# A nanobody against a YbaK/EbsC family protein

The target is a YbaK/EbsC family protein from Gammaproteobacteria, possibly a single domain of it. The site combines strand residues, including leucine and tyrosine, with loops that mix charged, polar and nonpolar side chains.

Target sequence: RQAATQEMTLVDTPNAKTIAELVEQFNLPIEKTVKTLLVKAVEDSASPLVALLVRGDHELNEVKAEKLPQVASPLTFATEEEIRALVNAGPGSLGPVNMPVPVIIDRTVAVMSDFAAGANIDGKHYFGINWDRYVATPEVADIRNVVAGDPSPDGKGTLLIKRGIEVGHIFQ

Starting nanobody: EVQLVESGGGVVQPGGSLRLSCVASRIDVSNHLMAWYRQTPGNQRDWLATISSGGYTAYADSVKGRFTVSRDNAKNTVYLQMNSLRPEDTALYYCRDFTENYWGQGTLVTVSS

Residues are numbered sequentially along each chain, without an antibody numbering scheme. All structures and binding effects described here are computed, not measured.

At the start, the binder's CDR1 and CDR2 meet target Asn98, and CDR2 also lies along target Arg133 to Ala136. CDR3 reaches target Glu7, Met8, Leu10, Ile121, Tyr126 and Tyr134, while the framework touches Glu7 and Arg133. Each variant is made from, and compared with, the best design so far, called the parent. Changes always refer to the binder.

## 1. T50V

With T50V, the nanobody is predicted to bind more tightly. Thr50 in CDR2 hydrogen-bonds to the backbone of target Arg133, whereas the similarly shaped but nonpolar valine packs against target Tyr134. Binder Trp47 joins it on that ring. Nonpolar contact here appears to outweigh the lost hydrogen bond and several losses elsewhere, including the backbone bond from binder Phe98 to target Tyr126. Val50 is carried forward.

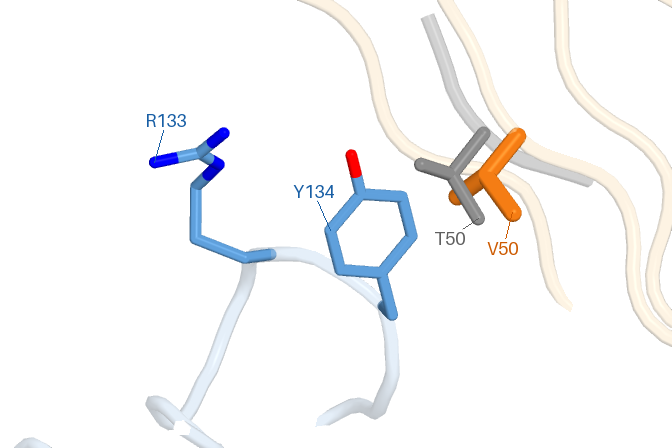
T50V beside target Arg133 and Tyr134, with the old side chain gray, the new one orange and target residues blue. Each close-up shows one of several predicted models, with close polar atoms joined by dashes; the discussion ignores those that don't recur across predictions.

## 2. N31I/Y56H

The N31I/Y56H variant is predicted to bind much more weakly, and no reliable pose emerges. In the parent, the backbone of CDR1 Asn31 bonds to target Asn98. CDR2 Tyr56 bonds to the backbone of target Arg133 and rests on Tyr134, Val135 and Ala136. A smaller, more polar histidine may cover that stretch poorly, but the two changes cannot be separated.

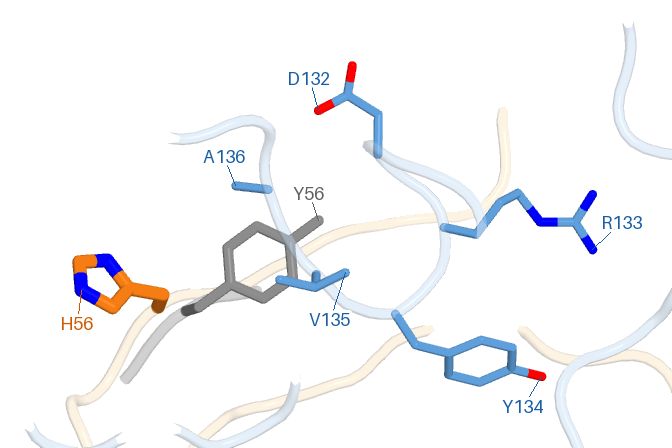
Y56H with target Asp132 through Ala136.

## 3. S52E/S53T

Predicted binding is far weaker with S52E/S53T, and the model cannot place the binder with confidence. Both CDR2 serines face target Asn98: Ser52 only grazes it, while Ser53 makes backbone and side-chain hydrogen bonds. A charged glutamate or a branched threonine could disturb this close polar fit.

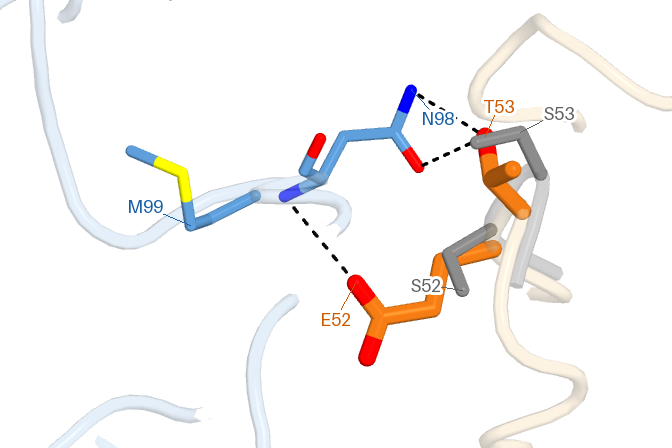
S52E and S53T near target Asn98 and Met99.

## 4. A58Y

A58Y is predicted to weaken binding greatly, leaving no dependable pose. Ala58 in CDR2 makes only marginal contact with target Asp132 and Arg133. Light contact need not mean spare room, and a tyrosine ring may be too large here.

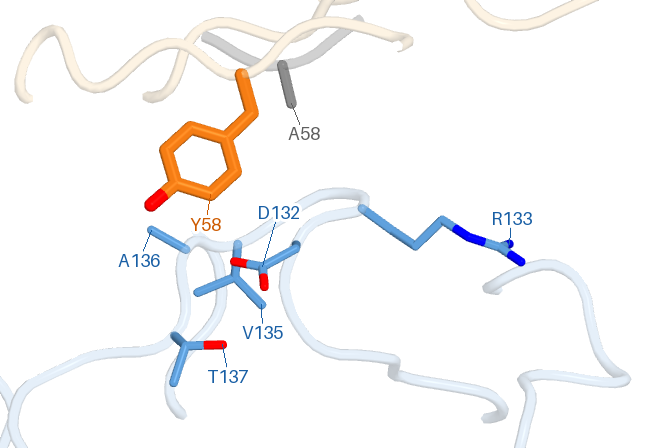
A58Y near target Asp132, Arg133 and Ala136.

## 5. T99G

Tighter binding is predicted for T99G. Thr99 in CDR3 packs against target Ile121, a contact that glycine largely gives up. Its neighbours gain, however. Binder Phe98 recovers its backbone bond to target Tyr126, Glu100 forms a salt bridge with target Lys124, and Asn101 bonds to the backbone of target Leu10. Glycine's small size and backbone freedom probably let the loop settle against the strands. Gly99 joins Val50 in the parent.

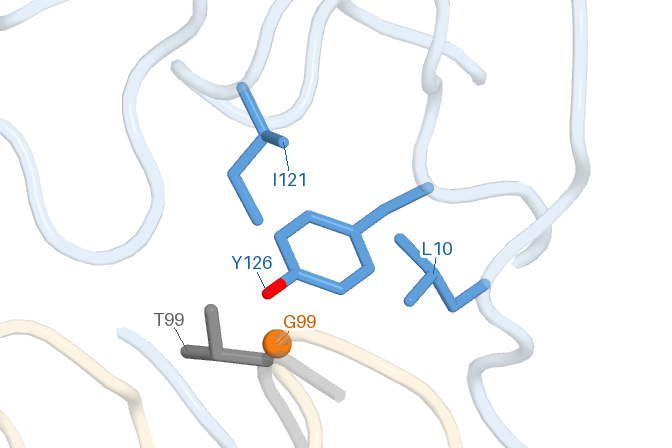
T99G with target Leu10, Ile121 and Tyr126.

## 6. H32F/E100N

Together, H32F/E100N are predicted to make the nanobody bind more tightly. In CDR1, His32 only brushes target Asn98, while phenylalanine packs against target Ile121, a natural partner for a nonpolar ring. In CDR3, Asn100 gives up the salt bridge to target Lys124, and binder Phe98 gains packing on target Leu10. The added nonpolar contact may outweigh the ion pair, although this variant alone cannot divide the credit. Both changes are kept.

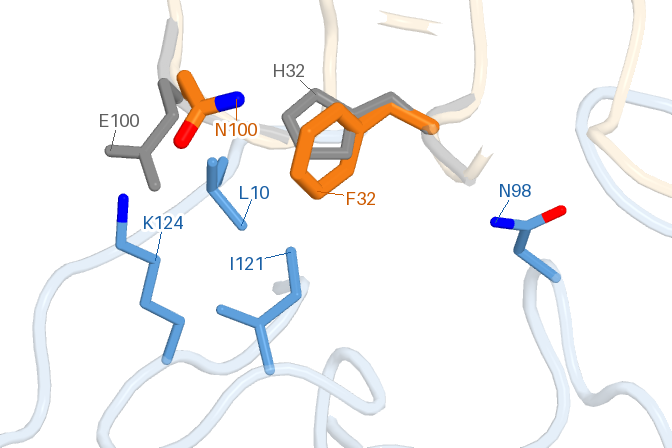
H32F and E100N among target Leu10, Asn98, Ile121 and Lys124.

## 7. N100E

N100E, which restores the original glutamate, is predicted to bind much more weakly. The salt bridge does not return: like asparagine, glutamate only skims target Leu10 and Lys124. Meanwhile binder Phe98 loses its packing on target Thr9 and Leu10. Position 100 may therefore matter through the way it seats the rest of CDR3.

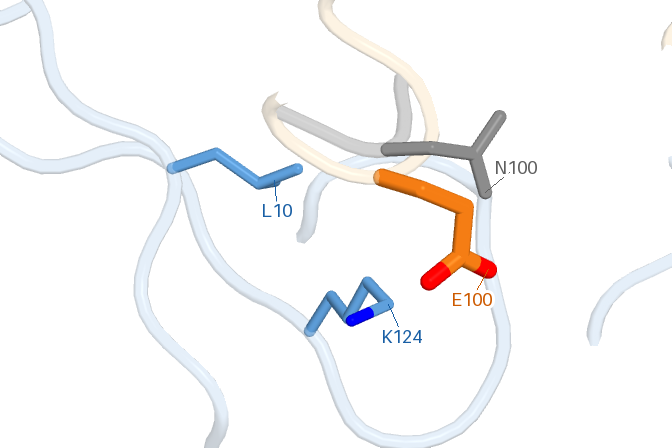
N100E beside target Leu10 and Lys124.

## 8. N31F

The model predicts weaker binding for N31F. This CDR1 position holds target Asn98 through its backbone, and the bond survives. The ring finds no new partner, but the contacts do not explain the decline.

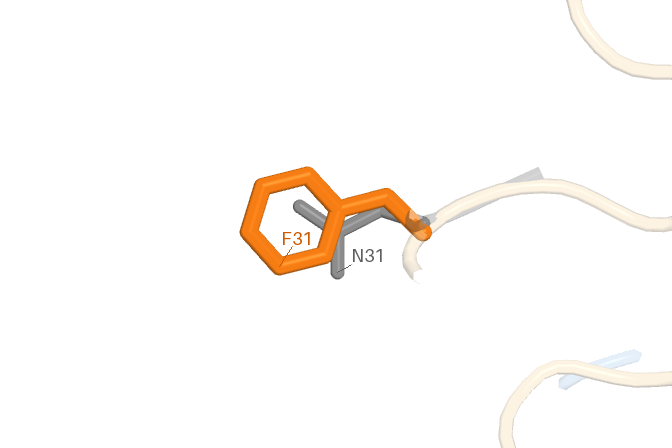
N31F, with no target residue close enough to be drawn.

## 9. N31F/A58Y

Combining N31F/A58Y gives much weaker predicted binding. Phe31 keeps the backbone bond, and Tyr58 hydrogen-bonds to target Asp132 while packing on it and Ala136. Yet binder Tyr56 loses its packing on target Tyr134 and Val135, and binder Leu33 shifts from target Tyr134 to Asn98. The new contacts seem to displace more valuable ones, though each change is also unfavourable alone.

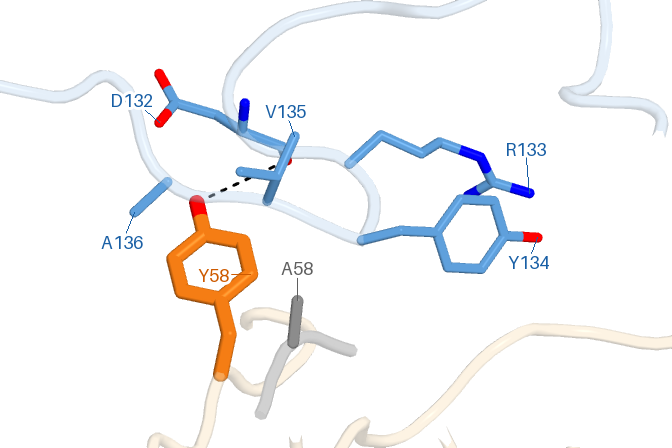
A58Y against target Asp132 through Ala136.

## 10. S52F

With S52F, the nanobody is predicted to bind far more weakly and has no trustworthy pose. The parent's Ser52 lies just within reach of target Asn98. As with the earlier glutamate, a larger side chain may crowd this part of CDR2, and here no second change shares the blame.

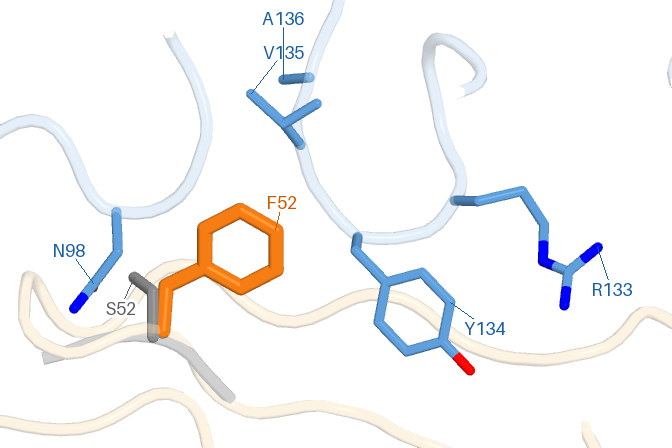
S52F laid onto the parent's pose, near target Asn98 and Arg133 through Ala136.

## 11. A58Y/N100E

Much weaker binding is predicted for A58Y/N100E. Tyr58 packs on target Ala136, and Glu100 does form a salt bridge with target Lys124 this time. Binder Tyr56, however, loses its packing along target Tyr134, Val135 and Ala136. This again suggests that Tyr58 competes with Tyr56, and the ion pair does not rescue the combination.

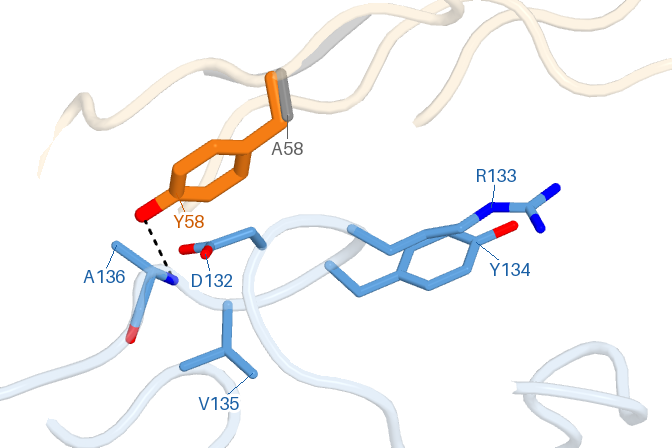
A58Y with target Asp132 through Ala136.

## 12. F32H

The reversion F32H is predicted to bind more weakly. Histidine drops the contact with target Ile121 and lies loosely beside Asn98, while binder Phe98 loses target Thr9 and Leu10. Reversing either half of H32F/E100N thus costs the same CDR3 packing, which suggests that Phe32 and Asn100 support it together.

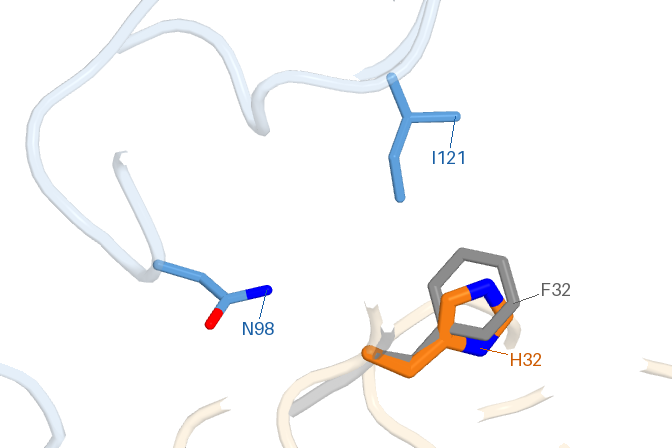
F32H near target Asn98 and Ile121.

## 13. N31F/N100E

For N31F/N100E, predicted binding is far weaker. Phe31 preserves the backbone bond to target Asn98, Glu100 forms no salt bridge, and binder Phe98 again loses its packing on target Thr9 and Leu10. The pattern resembles N100E alone, with no sign of compensation.

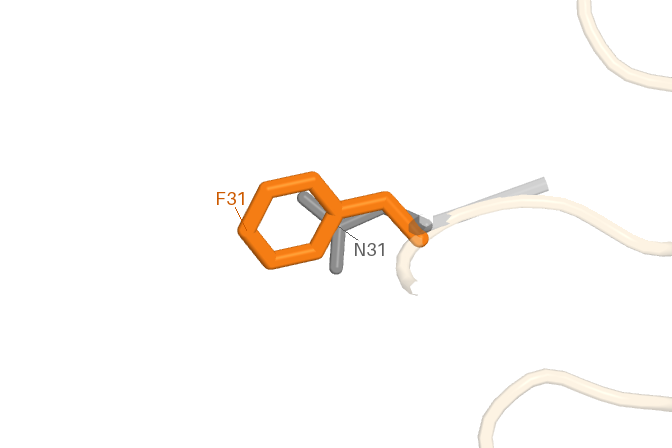
N31F, with no target residue near enough to appear.

## 14. F32L/S53Y

The F32L/S53Y nanobody is predicted to bind much more weakly. Leu32 does not pack on target Ile121. Tyr53 keeps the backbone bond to target Asn98 and reaches target Pro100, but sacrifices serine's side-chain bond. Binder Leu33 and Tyr37 also lose their contacts with target Tyr134, and binder Phe98 loses target Leu10. Such scattered losses suggest a shifted fit, which cannot be assigned to either change alone.

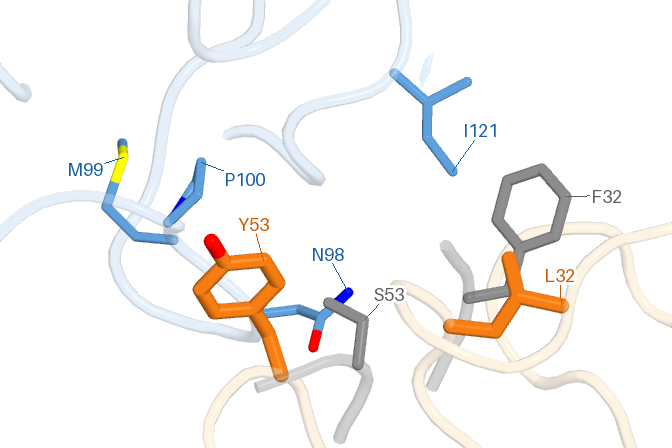
F32L and S53Y with target Asn98, Met99, Pro100 and Ile121.

## 15. N100I

Weaker binding is predicted with N100I. Isoleucine makes only glancing contact with target Leu10, and binder Phe98 once more loses its packing on target Thr9 and Leu10. Since an uncharged replacement also does this, charge alone is unlikely to explain the preference. Asparagine may simply suit the loop's shape.

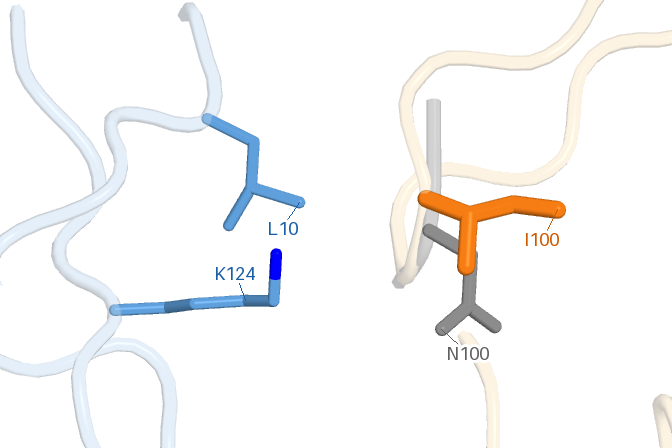
N100I beside target Leu10 and Lys124.

## 16. S52F/N100E

S52F/N100E is predicted to bind far more weakly, with no convincing pose. It replaces a small CDR2 residue near target Asn98 and a neutral CDR3 residue near target Lys124. The result agrees with each change tested singly, but leaves no new contacts to interpret.

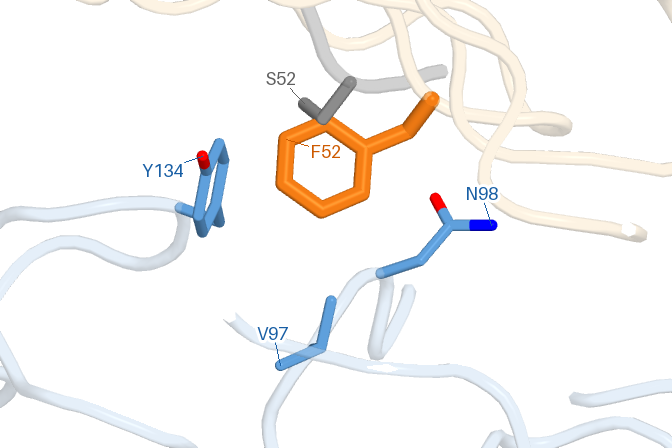
S52F near target Val97, Asn98 and Tyr134.

## 17. F98E

Predicted binding becomes much weaker with F98E. In the parent, this CDR3 ring packs among target Met8, Thr9, Leu10, Tyr126 and Tyr134. Glutamate retains only the backbone bond to Tyr126, and a charge is poorly suited to these largely nonpolar surroundings. Binder Tyr56 also loses its packing on target Tyr134, and binder Asn101 its bond to target Leu10.

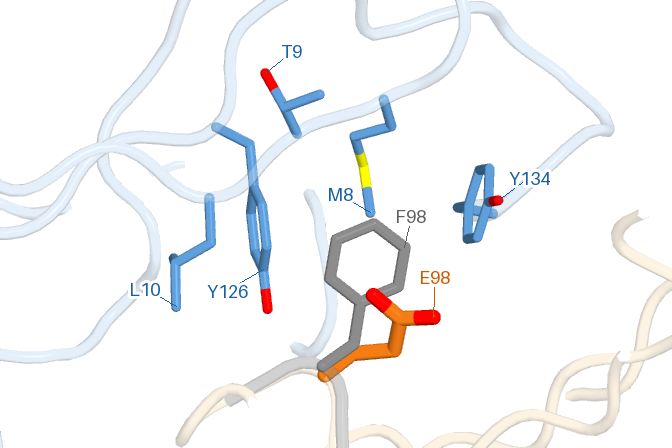
F98E among target Met8, Thr9, Leu10, Tyr126 and Tyr134.

## 18. F98T

The F98T variant is predicted to bind much more weakly, and its pose is unresolved. Threonine is neutral but probably too small to span the target surface that phenylalanine covers. Taken with F98E, this points to the loss of the large nonpolar ring as the shared problem.

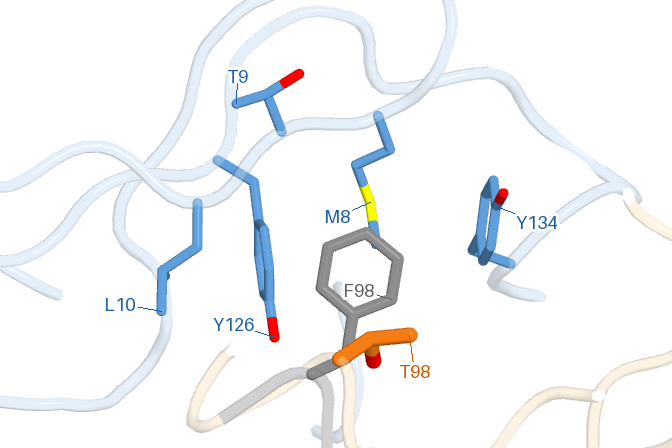
F98T with target Met8, Thr9, Leu10, Tyr126 and Tyr134.

## What the target wants from a binder

The best design is variant 6, carrying H32F/T50V/T99G/E100N. It is predicted to bind much more tightly than the starting nanobody, and its interface is modelled with confidence.

Final sequence: EVQLVESGGGVVQPGGSLRLSCVASRIDVSNFLMAWYRQTPGNQRDWLAVISSGGYTAYADSVKGRFTVSRDNAKNTVYLQMNSLRPEDTALYYCRDFGNNYWGQGTLVTVSS

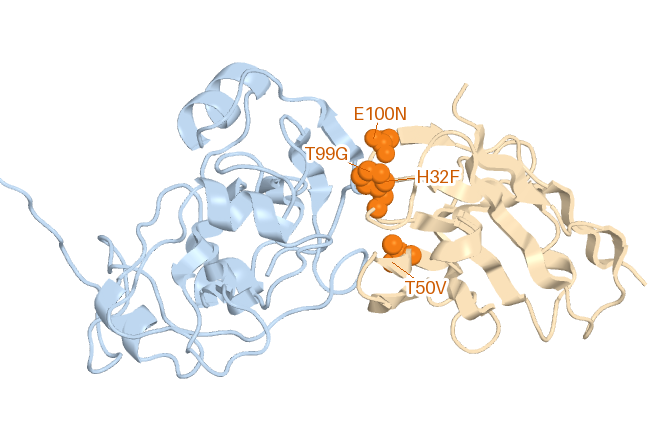
The final complex, with the target pale blue, the binder pale orange and side chains that differ from the start as orange spheres.

The predictions favor an interface built on nonpolar packing. Binder position 98 suits a large aromatic side chain that covers target Met8, Thr9, Leu10 and Tyr126 and reaches Tyr134. That same target Tyr134 is packed by binder Leu33, Trp47, Val50 and Tyr56 and hydrogen-bonded by Tyr37, with valine preferred to threonine at position 50. Phenylalanine at binder position 32 adds contact with target Ile121.

Around this core, the predictions favor small or neutral polar residues. Binder Gly99 and Asn100 appear to seat CDR3 so that Phe98 and Asn101 can bond to target Tyr126 and Leu10. Binder Asn31 and Ser53 hold target Asn98, while Ser52 and Ala58 seem best left small.

The changes to avoid, by these predictions, are bulk at binder positions 52 and 58, phenylalanine at 31, a small or charged residue at 98, and glutamate or isoleucine at 100 in this design. A new hydrogen bond or salt bridge does not appear to repay the loss of packing by binder Tyr56.